# Tuning a minibinder for a PadR family regulator

The target is a PadR family transcriptional regulator from Alphaproteobacteria.

Target sequence: MPFELGNWESQVRKGLLELVLLTLLQRGERYGYELVRATRDALGSAIIEGTVYPILTRLARDGLITHRWSTDDTAQPRKYYRLTADGIAVLKEMSDRWLKQDESIRRLLMESTR

Starting minibinder: SSLWDRLEEAADQLFDKLDALKDGDGDDDDIADLKRRITATIARMENNDEPDEEAVAFYKARLAKL

Predicted structure:
């Protein structure tokens, strides 16, 4: 069976998508199109609307994000997402754990290439 | 998850695709198709057993601005 790097990369991106979305919302509220574009910039062009919106639904169900409706200044009504207090707390914990894991993996990889 | 979650996700995706087409080189046929699909999705939302009326109003207002 041939190994495909794209499959591996896809699984890595899926594991990080919640962290990335919560991190983007830490910087301020965003509407969905901005989140799709920013997530694509962070994790690659394979990220599409069909990947992002189900995650946003799950994060909202889990109480980590919420939204408000922009009833508009006439131009474009938008659904803006933001972190809840629980979302801020969870993001801090996820970020701390990810940074520790990242440092460990970087150290291992540097040892392998020496 | 619920049918409502699926309909709302579909609506959000369709509006984002429409925004992307308007930012890029989308043609009139593609835009018309997305508008038809959005209209159908909103109709299904309205016919849901337990519709979120605030959400329905939002999606209808957004469609009217296109």
């Amino acid at each position: 069976m041939p190994f495909e790097l794209g499959n591996w990369e896809s699984q890595v991106r899926k594991g990080l998508l919640e962290l990335v979305l919560l991190t983007l919302l830490q910087r301020g509220e965003r509407y969905g199109y901005e989140l799709v574009r920013a997530t694509r910039d962070a994790l690659g062009s394979a990220i599409i609307e069909g990947t992002v919106y189900p995650i946003l639904t799950r994060l909202a169900r889990d109480g980590l994000i919420t939204h408000r409706w922009s009833t508009d200044d006439t131009a474009q009504p938008r659904k803006y997402y933001r972190l809840t207090a629980d979302g801020i707390a969870v993001l801090k914990e996820m970020s701390d754990r990810w940074l520790k894991q990242d440092e460990s993996i970087r150290r291992l990889l540097m040892e392998s290439t020496r | 998850s619920s049918l409502w979650d699926r309909l709302e996700e579909a609506a959000d995706q369709l509006f984002d695709k429409l925004d992307a087409l308007k930012d890029g080189d989308g043609d009139d046929d593609d835009i018309a198709d997305l508008k038809r699909r959005i209209t159908a999705t909103i109709a299904r939302m309205e016919n849901n057993d337990e519709p979120d009326e605030e959400a329905v109003a939002f999606y209808k207002a957004r469609l009217a601005k296109l």

Every structure here, and every rise or fall in binding, comes from computation and has not been checked by experiment.

## Around the target's Tyr53 and Pro77

Round 1 makes the binder mutation Asp16Pro, and predicted binding is sharply reduced. Asp16, in helix 1, rests against the target's Tyr33 and Tyr53 and hydrogen bonds to the latter. With proline, no reliable bound structure emerges. Proline lacks the backbone NH that a helix depends on, so it probably distorts helix 1 as well as removing those contacts.

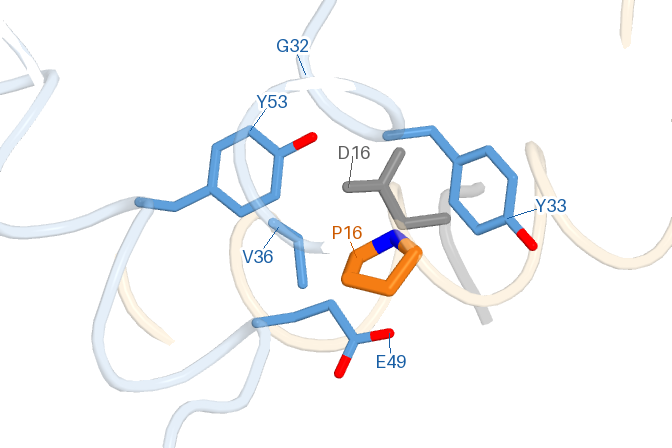
Asp16Pro overlaid on the earlier design's pose, with the old side chain in gray, the new one in orange, and target residues including Tyr33 and Tyr53 in blue. The close-ups each come from a single predicted structure, whose polar contacts are dashed; the description keeps to bonds found in a majority of the models.

Arg62Ala, in the binder's helix 3, also greatly reduces predicted binding. The arginine lies against Pro77 in a target loop and hydrogen bonds to its backbone. Alanine is probably too short to hold that loop, and the binder can no longer be placed with confidence.

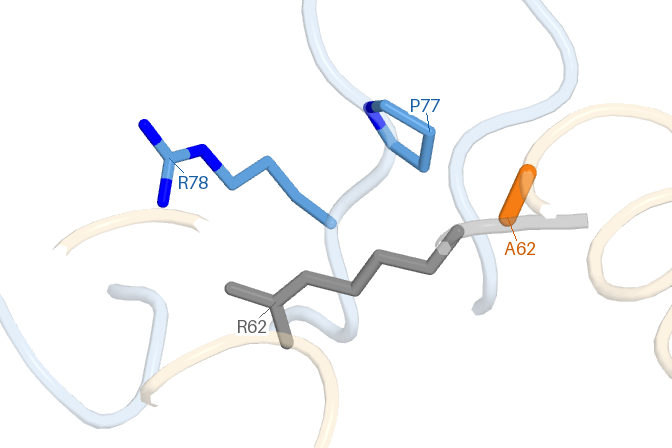
Arg62Ala beside the target's Pro77 and Arg78.

With Asp12Val in helix 1, predicted binding is again much reduced. Asp12 touches the target's Tyr53 and forms a salt bridge with its Lys79, whereas the valine variant has no dependable docking position. A nonpolar, branched side chain may be a poor neighbor for that lysine.

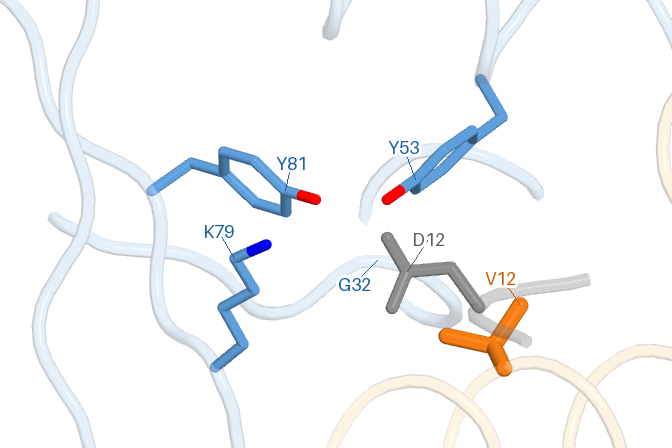
Asp12Val with the target's Tyr53, Lys79 and Tyr81.

Round 4 tries Lys65Met near the end of helix 3, and predicted binding improves. Both side chains sit against the target's Pro77. The likely difference is that uncharged methionine better suits the nonpolar proline ring. This variant becomes the working design.

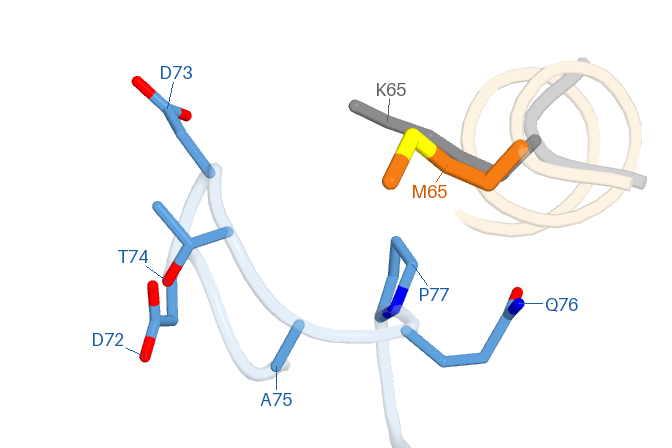
Lys65Met next to the target loop from Asp72 to Pro77.

## From the target's Trp69 to its Tyr33

Adding Ala55Tyr to the working design reduces predicted binding steeply. The binder's small Ala55 nestles against Trp69 on a target strand, and with tyrosine the model finds no convincing complex. There is probably too little room between helix and strand for a large ring.

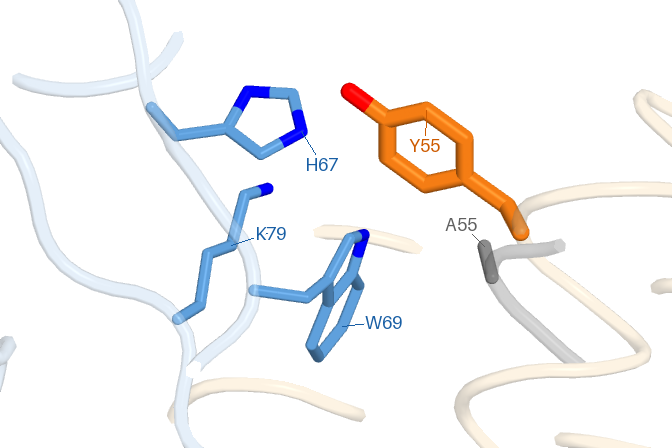
Ala55Tyr facing the target's His67, Trp69 and Lys79.

Gln13Val, in helix 1, improves predicted binding and is carried forward. Valine touches the same target residues as glutamine, Glu49 and Tyr53, so no new partner explains the gain. A compact hydrophobic group may simply fit the tyrosine ring better than a flexible polar one.

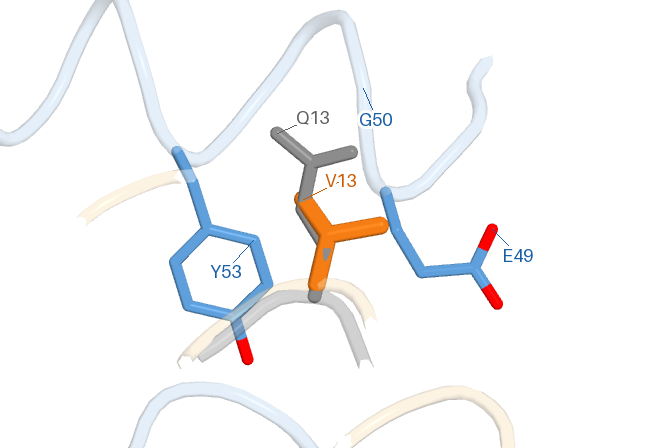
Gln13Val near the target's Glu49, Gly50 and Tyr53.

In round 7, Arg62Leu leaves predicted binding greatly reduced. Leucine offers more nonpolar surface than alanine, yet it too yields no trustworthy bound arrangement. Neither side chain can hydrogen bond to the backbone of the target's Pro77, which suggests that arginine's reach and polar tip matter here.

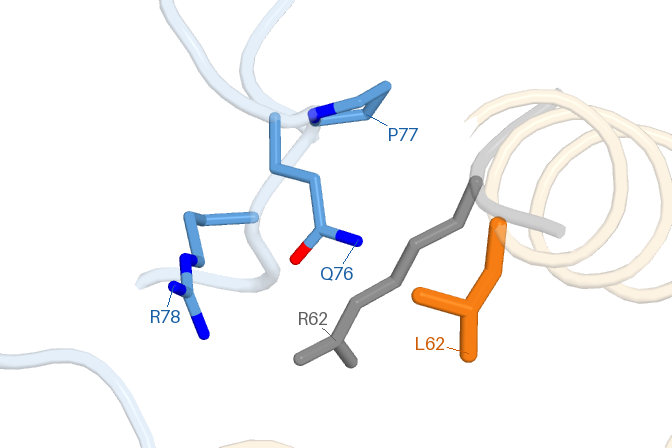
Arg62Leu laid onto the earlier design's pose, with the target's Gln76, Pro77 and Arg78.

Next comes Asp23Gly, and predicted binding is heavily reduced. Asp23 hydrogen bonds to the target's Tyr33, while glycine keeps no lasting contact. The binder's Asp19 also loses its packing against that tyrosine. Glycine's flexibility may loosen this end of helix 1, spreading the cost beyond the missing bond.

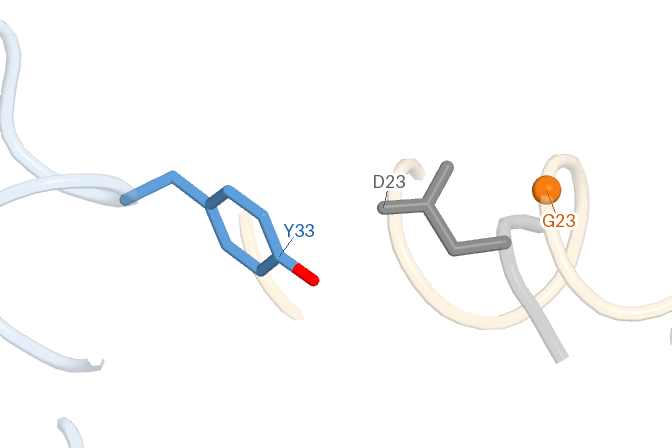
Asp23Gly and the target's Tyr33.

Round 9 brings Asp16Tyr, which improves predicted binding. In the working design, Asp16 touches the target's Tyr33, Glu49 and Tyr53, putting its negative charge close to that of Glu49. Tyrosine gives up the hydrogen bond to Tyr53 but keeps those neighbors and also reaches the target's Val36. Meanwhile, the binder's Lys17 gains a salt bridge with Glu49. Broader packing and relief of charge repulsion plausibly both help, and Tyr16 joins the working design.

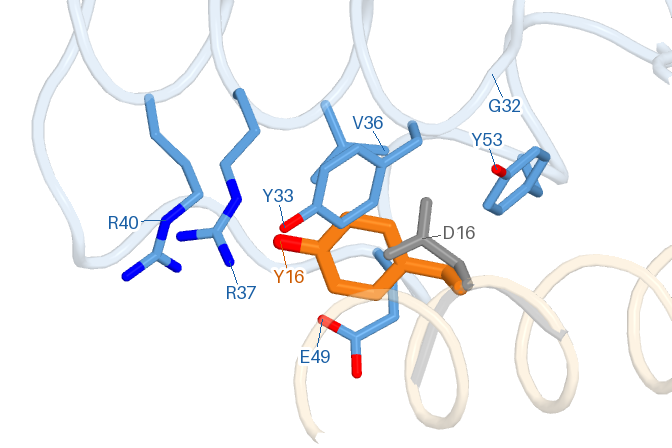
Asp16Tyr among the target's Tyr33, Val36, Glu49 and Tyr53.

## Beside the target's Lys79

Glu8Asp shortens a helix 1 side chain by one carbon, and predicted binding is strongly reduced. Either acid forms a salt bridge with the target's Lys79, so the contacts do not explain the drop. Aspartate's shorter reach and lower preference for helices are possible causes.

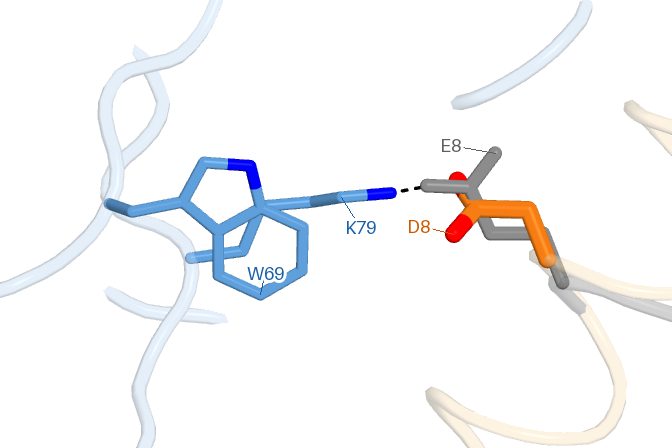
Glu8Asp alongside the target's Trp69 and Lys79.

After Phe58Met in helix 3, predicted binding is about unchanged. Phenylalanine spans the target's Trp69, Pro77, Arg78 and Lys79, while methionine keeps only Trp69 and Pro77. Among other shifts, the binder's Tyr59 takes over from Ala55 against Trp69, and its Ala61 settles against Pro77. These gains may offset the losses. The working design keeps Phe58.

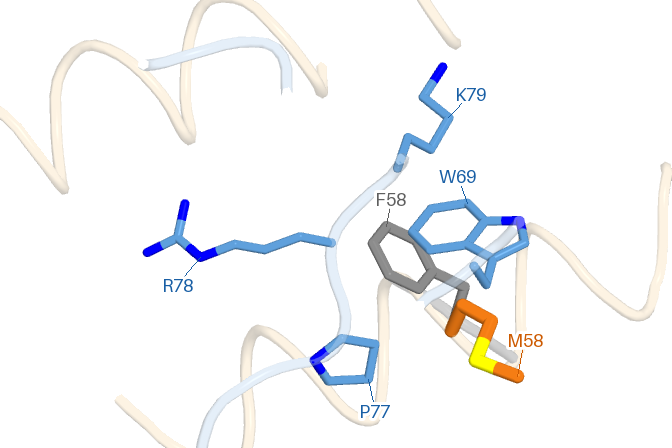
Phe58Met with the target's Trp69, Pro77, Arg78 and Lys79.

Asp12Glu likewise leaves predicted binding essentially unchanged, and it is not adopted. Glutamate still touches the target's Tyr53, but the salt bridge to its Lys79 disappears, as does a hydrogen bond from the binder's Tyr59 to that lysine. Set beside the valine result, this suggests that position 12 benefits from an acidic or polar side chain without depending on that particular bridge.

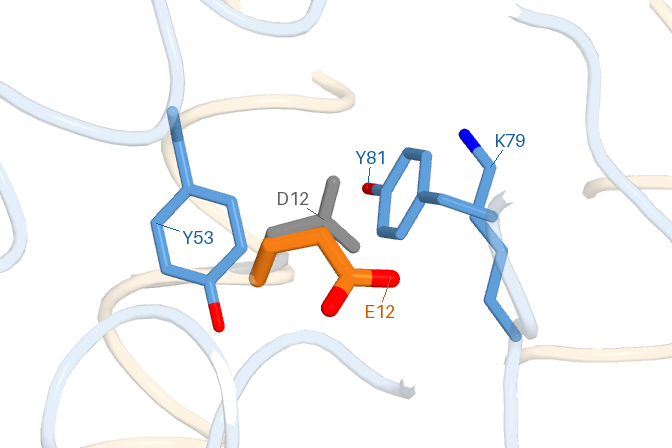
Asp12Glu near the target's Tyr53, Lys79 and Tyr81.

## The target's Tyr33 and the nearby loop

Round 13 tests Tyr16His, and predicted binding is reduced by a wide margin. Tyr16 covers the target's Tyr33, Val36, Glu49 and Tyr53, whereas the histidine variant cannot be docked reliably. An aromatic ring alone seems insufficient. Histidine may match neither tyrosine's broad packing nor the hydrogen bond of the original aspartate.

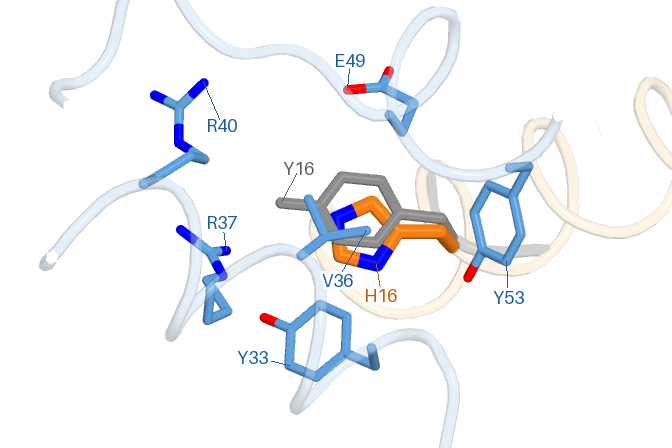
Tyr16His superimposed on the earlier design's pose, with the target's Tyr33, Val36, Glu49 and Tyr53.

Asp19Arg reverses a charge on helix 1 and reduces predicted binding. Contact with the target's Tyr33 survives, but the salt bridge to its Arg78 gives way to neighboring positive charges, which presumably repel. The binder also loses the bridge from Lys17 to the target's Glu49 and the hydrogen bond from Arg62 to the target's Pro77.

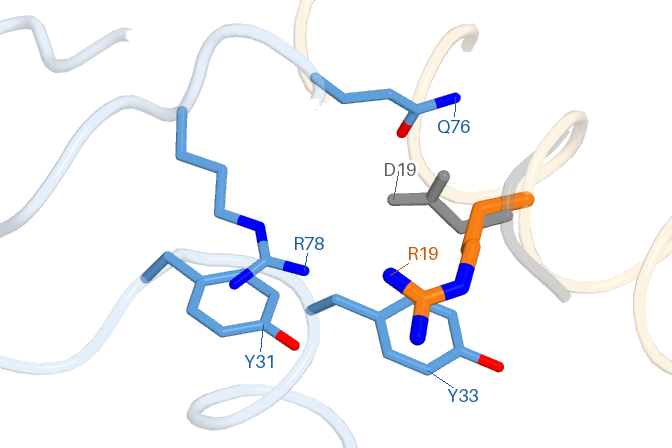
Asp19Arg beside the target's Tyr33, Gln76 and Arg78.

At the binder's C-terminus, Leu66Trp makes no appreciable difference to predicted binding. Leucine only grazes the target's Gln76, and the larger tryptophan does no more. The position appears too peripheral for added bulk to help, and Leu66 stays.

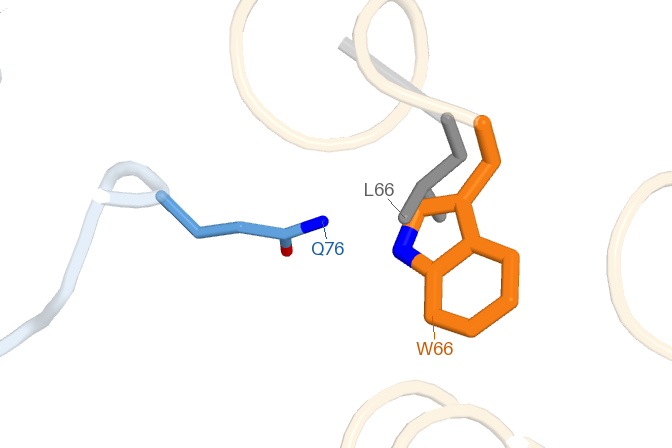
Leu66Trp and the target's Gln76.

## The target's Thr57 helix and Pro77 loop

With Asp5Asn, near the start of helix 1, predicted binding is reduced. Asparagine still leans on the target's Thr57 but cannot form aspartate's salt bridge with the target's Arg61. Because the two side chains are nearly the same size, the missing charge is the likely cause.

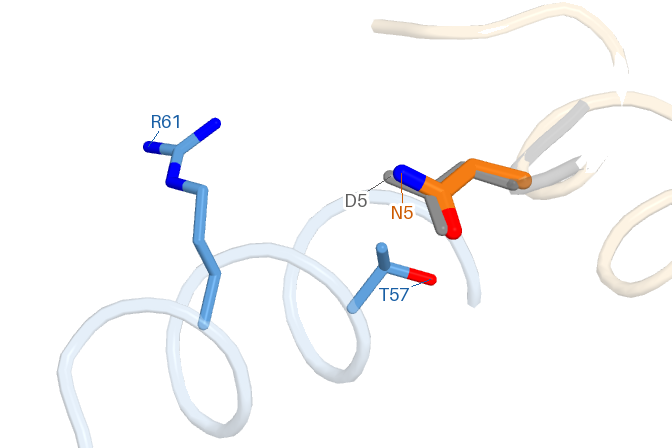
Asp5Asn facing the target's Thr57 and Arg61.

The same swap farther along the helix, Asp19Asn, also reduces predicted binding. Asparagine stays against the target's Tyr33 and gains a hydrogen bond to its Gln76, but loses the bridge to its Arg78. The binder's Lys17 bridge and Arg62 hydrogen bond vanish again. Since neutral and positive replacements both fall short, position 19 appears to need its negative charge.

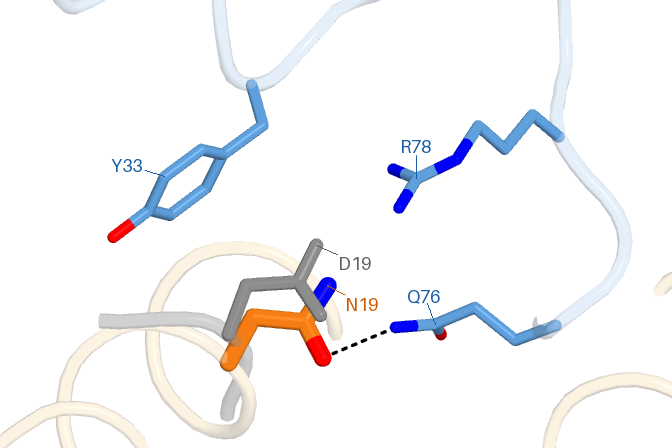
Asp19Asn with the target's Tyr33, Gln76 and Arg78.

Glu9Phe, also in helix 1, reduces predicted binding drastically. Glu9 lies against the target's Pro54 and Thr57 and hydrogen bonds to the threonine. Phenylalanine keeps that packing and adds the target's Tyr53, but the hydrogen bond is gone, along with the binder's Lys17 salt bridge. Extra nonpolar contact apparently cannot make up for these polar interactions.

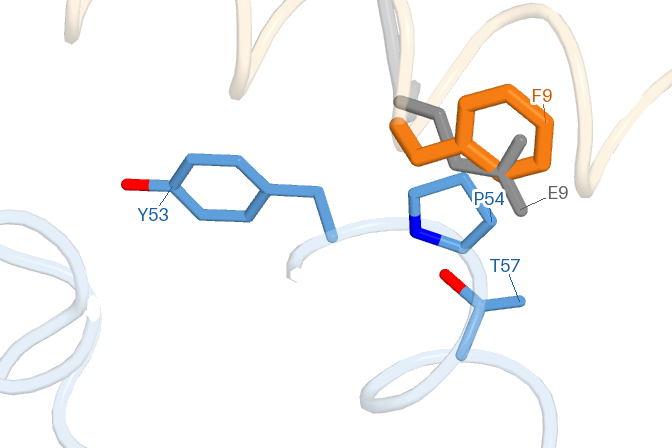
Glu9Phe against the target's Tyr53, Pro54 and Thr57.

Round 19 introduces Ala61Met in helix 3, and predicted binding is roughly unchanged. Alanine only brushes the target's Pro77, while methionine rests against both that proline and the target's Thr71. The contacts do not reveal why the added packing brings no benefit, and Ala61 remains.

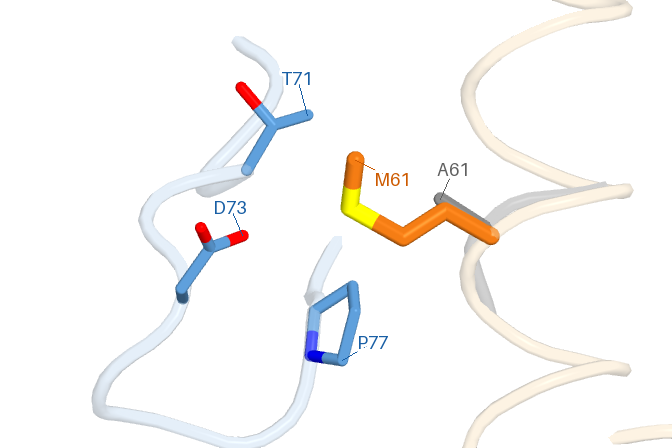
Ala61Met near the target's Thr71, Asp73 and Pro77.

## The whole interface

The best design overall is Gln13Val + Asp16Tyr + Lys65Met. Its predicted binding is greatly improved over the start, and its interface is modeled with confidence.

Final sequence: SSLWDRLEEAADVLFYKLDALKDGDGDDDDIADLKRRITATIARMENNDEPDEEAVAFYKARLAML

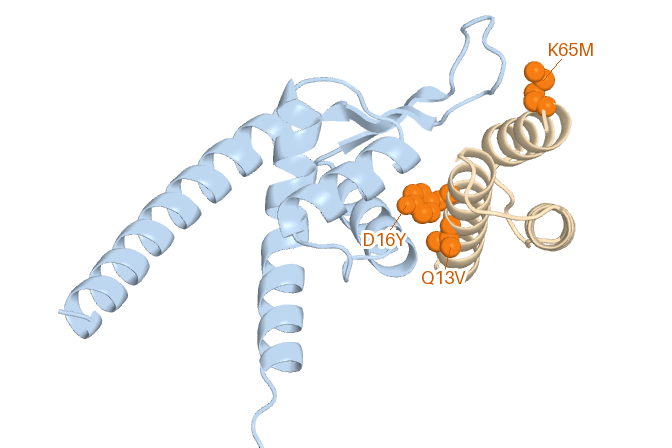
The final complex, with the target in pale blue, the binder in pale orange, and the side chains from Gln13Val + Asp16Tyr + Lys65Met as orange spheres.

On the binder's helix 1, the predictions favor a hydrophobic center flanked by acids. Compact Val13 and broad Tyr16 cover the target patch around Tyr33, Val36, Glu49 and Tyr53. The binder's Asp5, Glu8 and Asp19 pair with the target's Arg61, Lys79 and Arg78, respectively, while its Glu9 and Asp23 hydrogen bond to the target's Thr57 and Tyr33. Position 12 accepts either acid.

On helix 3, they favor a small residue at 55 against the target's Trp69, phenylalanine or methionine at 58, arginine at 62 to reach the backbone of the target's Pro77, and methionine at 65 against the same proline. Extra bulk at 61 or 66 brings no predicted gain.

The predictions argue against proline or histidine at 16, glycine at 23, valine at 12, a shorter acid at 8, large rings at 9 or 55, nonpolar replacements at 62, and loss of the negative charge at 5 or 19. They favor adding hydrophobic surface at 13, 16 and 65 while leaving the surrounding polar contacts in place.